# Mutating a minibinder against a DUF4265 protein

Our target was a DUF4265 domain-containing protein from Streptomycetaceae.

Target sequence: MIEFIVHDDPVGRAQSNYIAHADLAPFGLDGQKEQLWLKPLDDETFSIACIPFRTYGLAFGDQVVLSDADEVAEVVALSSHRVLRLLFVLGLAPAQLNGAVDRIKNEIGTAGLLSEWSGDRHVAVDIPPDTDASRLFSIMEREVTEGRAFWEWADAMPFSARR

Starting 63-residue binder: MNLSPRRRRELKEIFDTLVIQANFRGKRASDEEIRDTLRKEGFGDLTEEDVREFIDELERRLQ

Folding the sequences together gives this model.
Amino acid sequence: MIEFIVHDDPVGRAQSNYIAHADLAPFGLDGQKEQLWLKPLDDETFSIACIPFRTYGLAFGDQVVLSDADEVAEVVALSSHRVLRLLFVLGLAPAQLNGAVDRIKNEIGTAGLLSEWSGDRHVAVDIPPDTDASRLFSIMEREVTEGRAFWEWADAMPFSARR
Amino acid sequence: MNLSPRRRRELKEIFDTLVIQANFRGKRASDEEIRDTLRKEGFGDLTEEDVREFIDELERRLQ
């Protein structure tokens, strides 16, 4: 059974979005695909219209081409945006989790950044080029230091398509 | 190995979470951390063979 990671409220939602998938097997998540919202640019090229949760090497606004199976095959132009992700650990008490989530949401909002949540523990934040995200990063580092979360850049690995 | 469909789904969710965490961290959880996680998540009843198989599969996925 294939598990699909979906974007319920993609930041680039429009009436003409195209839906494709990224296979997560290259990132150690066999049997999972991320459903991605795209914006058509021309007959063969699309831009990423959501903030990827689990796919590496893709960012909001990156231009891609698809395989015949509507899977992302290749990144053809970088938007110069980055994706900053944070994942809260399992086993946090509800009040502890909610407090930490509120702190992260408040700072994302104060910084004026776009974000998407996958469930209650996992956030992906769009970082446009030349953005000072140091305050958000400092708050995220505190969560990591206190053992509540991990963070990453989505470009910690290059994009790779499964053959 | 002899898990109900519900428990098999739950164990897969733990496995996938550990892969995601390893990607975030740049290294997998230690064997001890994995054993602790399994126990805390209600899988303290797994045999040592089952636990070793879980850890070995995690290692293979992360290379």
């Amino acid at each position: 059974m294939i598990e699909f990671i979906v974007h319920d409220d993609p930041v680039g939602r429009a009436q003409s979005n195209y839906i494709a998938h990224a296979d997560l097997a290259p990132f150690g998540l066999d049997g999972q695909k991320e459903q991605l919202w795209l914006k058509p640019l021309d007959d063969e090229t699309f831009s990423i219209a959501c903030i990827p949760f689990r796919t590496y090497g893709l960012a909001f606004g990156d231009q891609v081409v698809l395989s015949d199976a509507d899977e992302v095959a290749e990144v053809v132009a970088l938007s110069s945006h980055r994706v900053l992700r944070l994942l809260f650990v399992l086993g946090l008490a509800p009040a502890q989790l909610n407090g930490a989530v509120d702190r992260i949401k408040n700072e994302i909002g104060t910084a004026g950044l776009l974000s998407e949540w996958s469930g209650d523990r996992h956030v992906a934040v769009d970082i446009p080029p030349d953005t000072d995200a140091s305050r958000l990063f400092s708050i995220m580092e505190r969560e990591v230091t206190e053992g509540r979360a991990f963070w990453e850049w989505a470009d910690a690995m290059p994009f790779s398509a499964r053959r | 190995m002899n898990l109900s469909p519900r428990r098999r789904r739950e164990l897969k969710e733990i496995f996938d979470t550990l892969v995601i965490q390893a990607n975030f961290r740049g290294k997998r959880a230690s064997d001890e951390e994995i054993r602790d996680t399994l126990r805390k998540e209600g899988f303290g009843d797994l045999t040592e063979e089952d636990v070793r198989e879980f850890i070995d599969e995690l290692e293979r996925r992360l290379q």

Every structure and outcome here was computed, with designs compared by their predicted interfaces, and nothing was measured.

## I20E + F24I

Introduced into the starting binder, I20E + F24I was a predicted setback for binding. On the binder's first helix, I20 had touched target L29, R54 and L87, while F24 had nestled among target R85, L86, L87, F150, W151 and E152. The mutant could not be placed reliably. Adding charge beside leucines and shrinking a well-surrounded side chain could each have hurt.

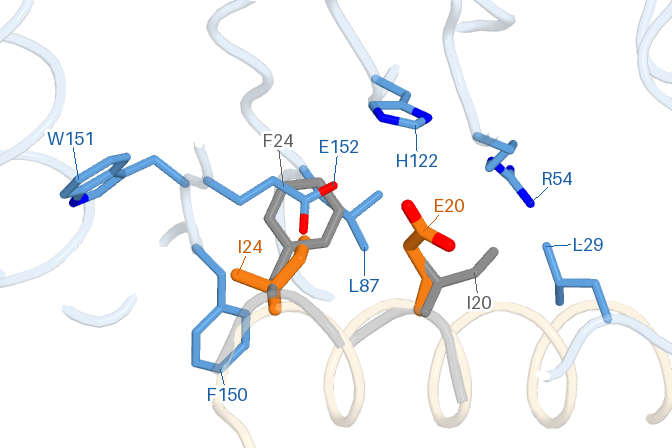
Binder F24I and I20E near target L29, L87 and F150, with old side chains gray, new ones orange and target residues blue. In every panel, a dashed line is a polar contact in that particular model; the discussion ignores those that don't recur across predictions.

## D16Y + I20T

By the model's reckoning, D16Y + I20T made a stronger binder than the starting design. Binder D16 had touched target L29 and hydrogen-bonded to Q32, but sat near the target's similarly charged E3. Tyrosine removed that charge, lay against L29 and Q32, and hydrogen-bonded to the backbone of target D30. The smaller binder T20 kept only target L87, and binder R61 lost its salt bridge to D30. Relief of repulsion was a plausible explanation, though neither mutation was tested alone. We carried both forward.

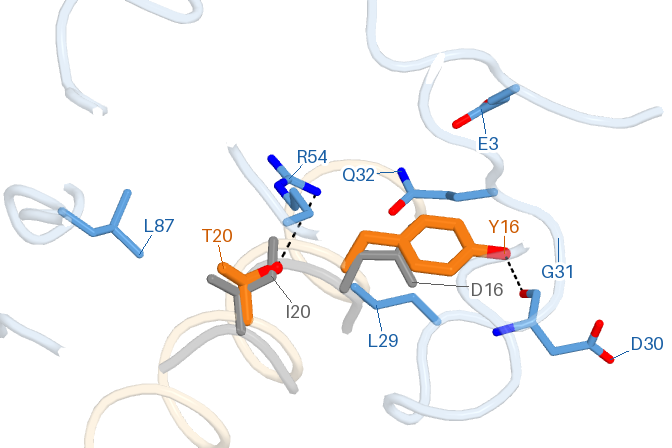
Binder D16Y and I20T with target E3, L29, D30, Q32 and L87.

## Y16E + E41D

Relative to the best design so far, Y16E + E41D seemed to strongly disfavor the predicted complex. Binder Y16 had rested against target L29 and Q32, while E41, on the second helix, had only grazed target L90 and G91. No trustworthy arrangement emerged, but returning an acid to the neighborhood of target E3 was a reasonable suspect.

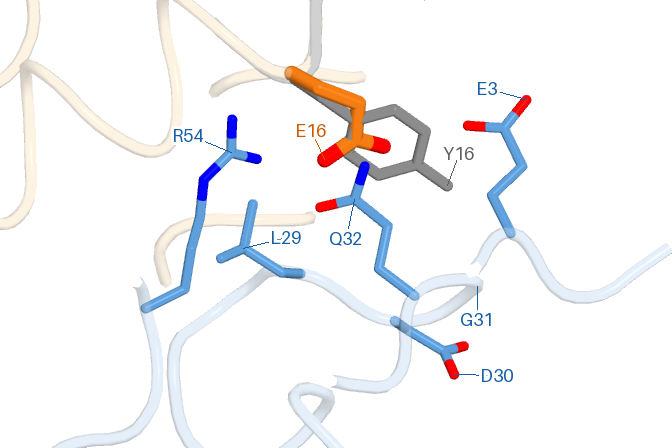
Binder Y16E, laid onto the earlier design's pose, near target E3, L29 and Q32.

## F24M

Versus the best design so far, F24M was probably a much stronger binder, according to the prediction. Methionine kept phenylalanine's contacts with target R85, L87, F150, W151 and E152, giving up L86 and H122. Elsewhere, binder I14, T37 and E41 came to rest against target L90. Perhaps a flexible, unbranched side chain let the whole binder settle better than a rigid ring had. We kept M24.

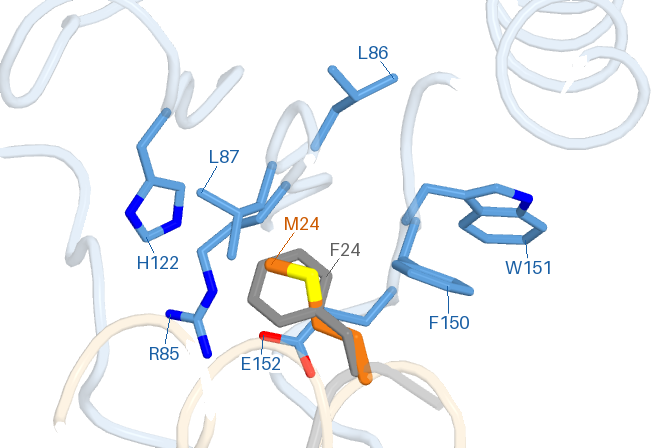
Binder F24M among target R85, L87, F150, W151 and E152.

## R25Q

R25Q, applied to this binder, yielded a much looser binder in the prediction. Glutamine still touched target F150, as arginine had. However, binder V19 lost target G28 and binder M24 lost target R85, while binder Y16 gained target E3. Arginine's long, positive side chain can interact favorably with an aromatic ring, which may have helped hold the helix in position.

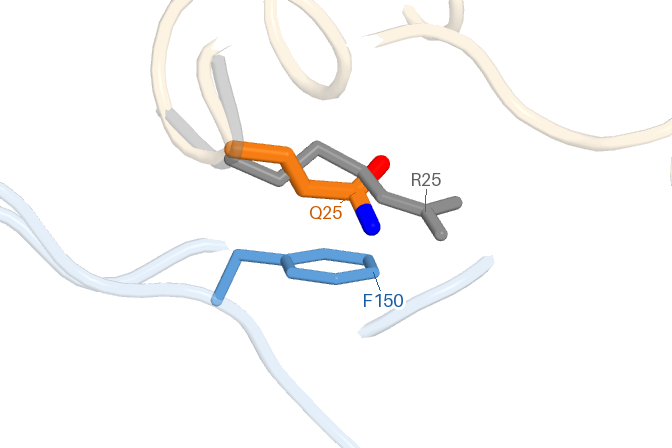
Binder R25Q beside target F150.

## R61I

Introduced on the binder's third helix, R61I was a predicted setback for binding. Arginine had lain against target D30 and hydrogen-bonded to its backbone, whereas isoleucine touched only target G28. This acidic loop apparently suited a long hydrogen-bond donor better than a short hydrocarbon.

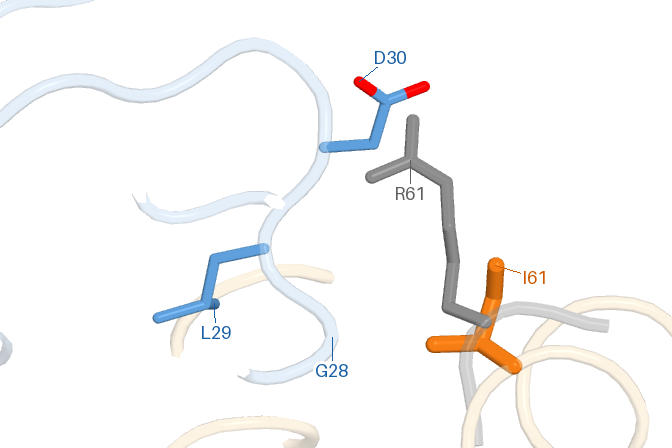
Binder R61I beside target G28, L29 and D30.

## Y16N + Q21Y

By the model's reckoning, Y16N + Q21Y made a far weaker binder than the best design so far. Binder N16 still touched target L29 and Q32, trading the hydrogen bond to the D30 backbone for one to Q32. Binder Q21 had touched only target F150; tyrosine added L87, V89 and hydrogen bonds to the backbone of F88 and L90. The interface looked richer, so the contacts did not explain the loss.

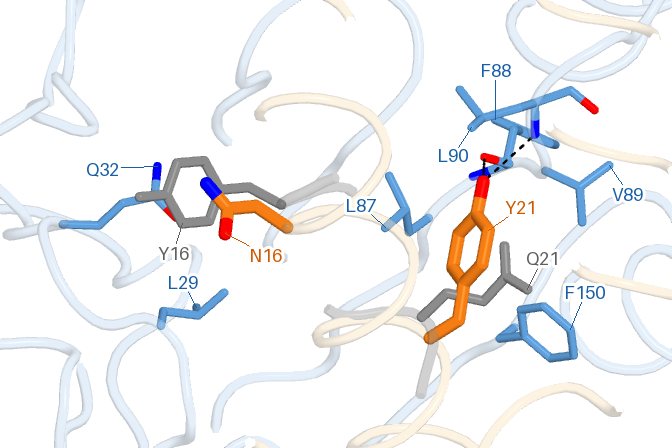
Binder Y16N and Q21Y with target L29, Q32, F88, L90 and F150.

## Y16R + Q21R

Relative to the best design so far, Y16R + Q21R seemed to sharply disfavor complex formation in the model. Arginines replaced the binder's tyrosine against target L29 and Q32 and its glutamine against target F150, and the docking became uncertain. If simple attraction to target E3 helped at position 16, it was not enough to carry this pair.

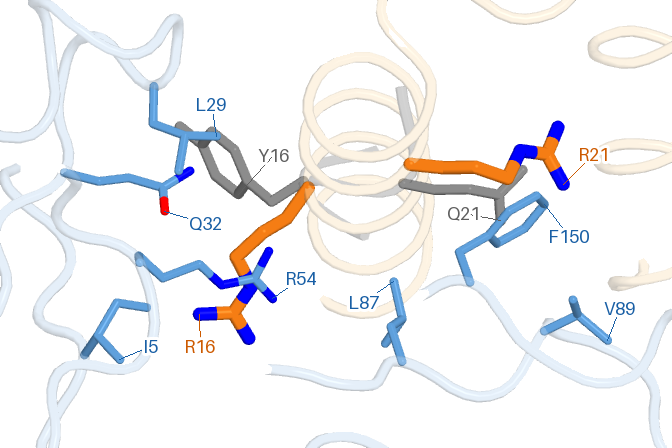
Binder Y16R and Q21R near target L29, Q32 and F150.

## K12Y + T20D

Versus the best design so far, K12Y + T20D was probably a much weaker binder, as modelled. Binder K12 had only brushed target E3, while T20 had leaned on target L87. The mutant had no dependable placement. Burying an acid beside a leucine is usually costly, and this echoed the I20E mutant, although both acids came with a second mutation.

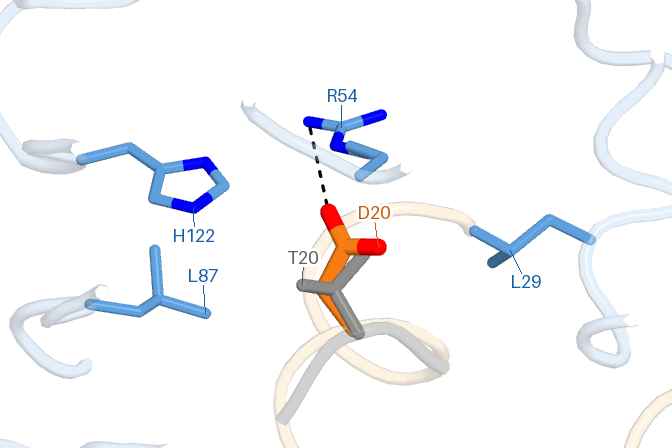
Binder T20D near target L29, R54, L87 and H122.

## F15L + T17D

F15L + T17D, applied to this binder, yielded a tighter predicted binder. Binder position 15 made no lasting target contact with either side chain. At binder position 17, aspartate preserved threonine's contact with target L90 and added a salt bridge to target R121. Binder M24 also gained target L86, although Y16 lost its hydrogen bond to the target's D30 backbone. The charge pair was the likeliest explanation, but L15 might have helped indirectly. Both went forward.

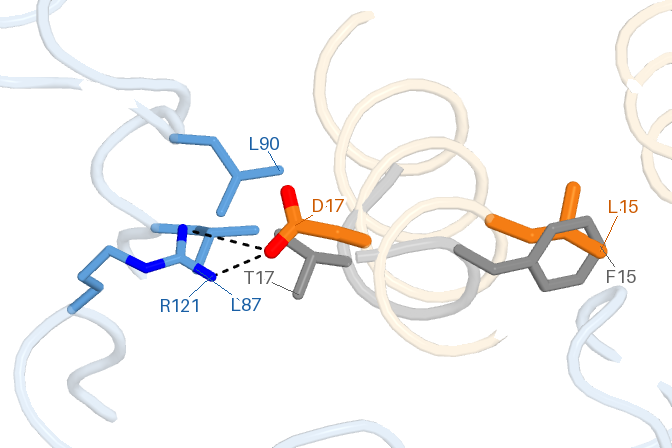
Binder T17D and F15L with target L87, L90 and R121.

## M24L + R25K

Introduced into this binder, M24L + R25K was a large predicted setback for binding. Binder M24 had filled the pocket between target L87 and F150, with R25 alongside F150. Conservative as the mutations looked, the model could not seat the mutant convincingly. Leucine branches where methionine does not, and lysine lacks arginine's flat tip; either difference might have mattered.

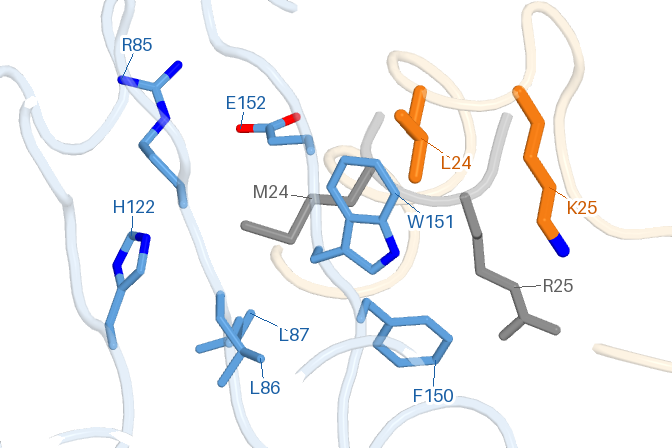
Binder M24L and R25K near target L87, F150 and W151.

## N23M + M24W

By the model's reckoning, N23M + M24W made a much weaker binder than the best design so far. Binder N23 had hydrogen-bonded to the backbone of target F27 and touched target Y56 and M157. Methionine's side chain cannot donate that bond, and tryptophan may have been too bulky for M24's pocket. With the complex left uncertain, both remained guesses.

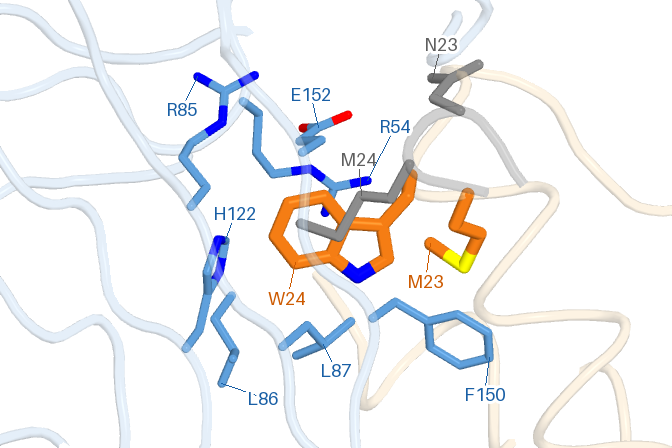
Binder M24W and N23M near target R54, R85, L87 and F150.

## Y16M + M24H

Relative to the best design so far, Y16M + M24H seemed to heavily disfavor the computed complex, leaving no credible binding position. The binder lost its aromatic ring against target L29 and Q32, and took a polar ring in place of the methionine beside target L87 and F150. Histidine may have suited those greasy neighbors poorly, but we could not separate the mutations.

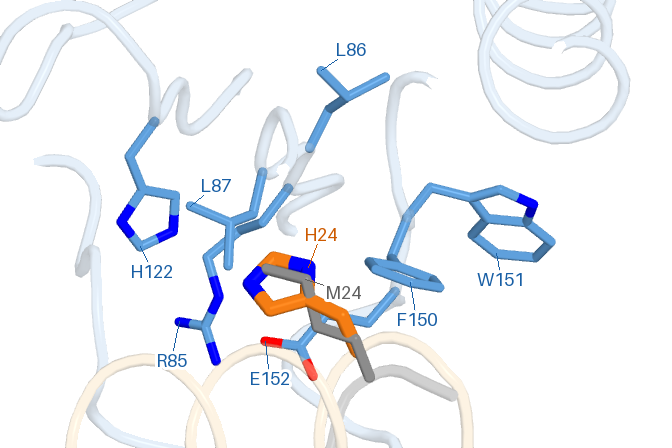
Binder M24H among target R85, L87, H122 and F150.

## Y16E + M24F

Versus the best design so far, Y16E + M24F was probably far weaker in predicted binding. Binder E16 kept target Q32, lost L29 and sat near the negative E3. Binder F24 made all of methionine's contacts and added target H122, while binder R61 lost its hold on target G28 and D30. As the earlier F24M mutant suggested, touching more of this pocket need not mean fitting it better.

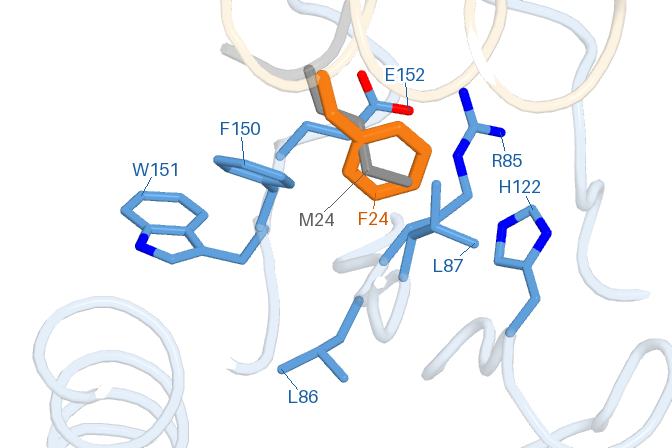
Binder M24F among target R85, L87, H122, F150 and W151.

## R25Q + E41R

R25Q + E41R, applied to this binder, yielded a far looser binder in the model. Binder Q25 stayed against target F150, but R41 only skimmed target L90, where glutamate had made firm contact. Binder M24 also lost target L86. Since R25Q alone had been very costly, we could say little about E41R.

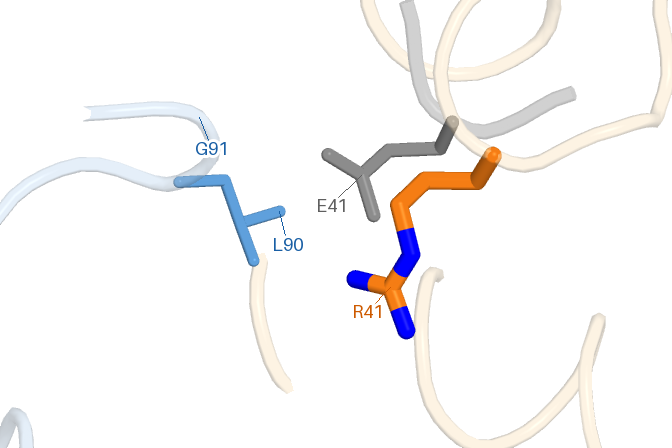
Binder E41R beside target L90 and G91.

## E13K + R25K

Introduced into this binder, E13K + R25K was a major predicted setback for binding. Binder E13 had sat near target E3, so lysine might have eased a repulsion. However, the mutant also lost the arginine against target F150, and it could not be positioned with confidence. Every mutant lacking binder R25 had fared very poorly, which cast suspicion on R25K.

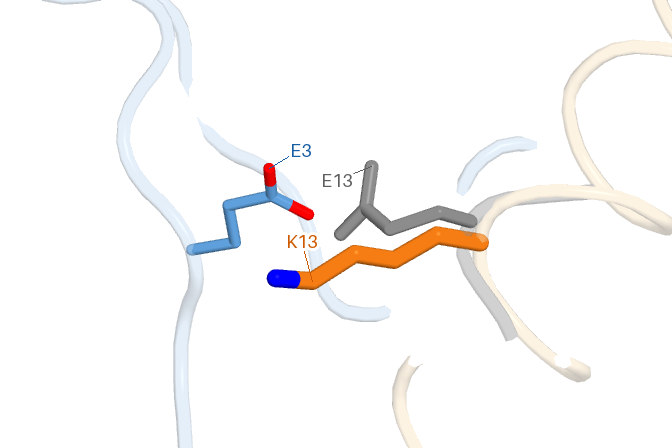
Binder E13K, laid onto the earlier design's pose, near target E3.

## Y16E

By the model's reckoning, Y16E alone made a weaker binder than the best design so far. Glutamate retained tyrosine's contacts with target L29 and Q32, but brought negative charge near target E3, a plausible cause. Binder R61 also lost its hydrogen bond to the target's D30 backbone. The loss was smaller than with Y16E + M24F on the same background, suggesting that phenylalanine had added its own penalty.

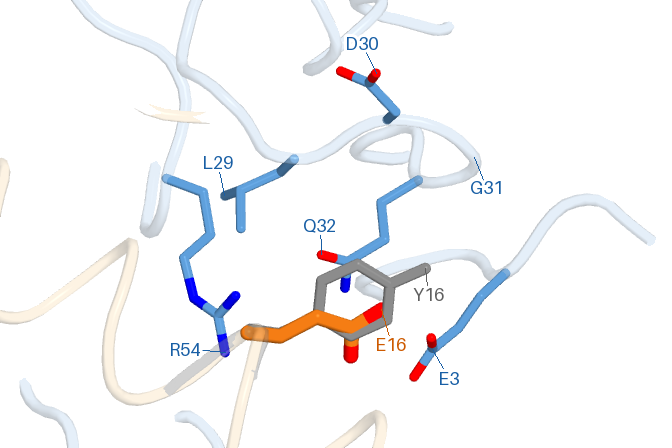
Binder Y16E with target E3, L29, D30 and Q32.

## What this target wants from a binder

The best design overall carried F15L + D16Y + T17D + I20T + F24M. It had a confidently modelled interface and was predicted to bind far better than the starting design.

Final sequence: MNLSPRRRRELKEILYDLVTQANMRGKRASDEEIRDTLRKEGFGDLTEEDVREFIDELERRLQ

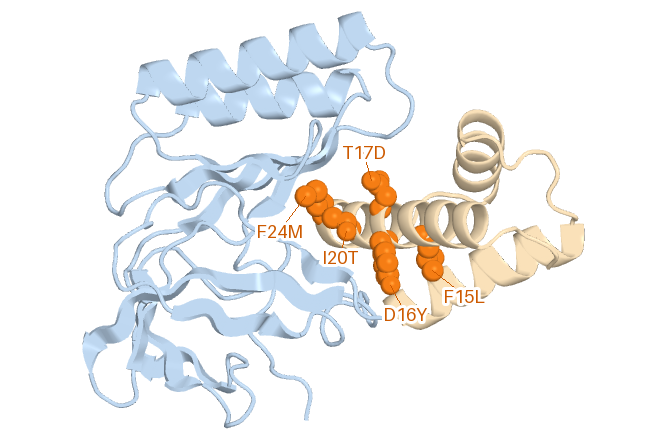
The whole final complex, with the target pale blue, the binder pale orange and side chains that differ from the start as orange spheres.

The predictions favored an interface carried by the binder's first helix. Single mutations supported flexible methionine at 24 in the target's L87 and F150 pocket, arginine at 25 against target F150, and tyrosine at 16 against target L29 and Q32. They also supported arginine at 61, on the third helix, reaching the target's G28 to D30 loop.

Less directly, the predictions favored an acid at binder position 17 facing target R121, an uncharged residue at 20 beside target L87, and keeping binder N23 bonded to the target's F27 backbone. Binder I14 and E41 added contact with target L90.

They argued against an acid at binder position 16, phenylalanine at 24, glutamine at 25 and isoleucine at 61. Acids at 20, lysine at 25, and other branched or ring-bearing side chains at 24 also looked unfavorable, though they appeared only in paired mutations. Throughout, extra contacts were no guarantee of better predicted binding.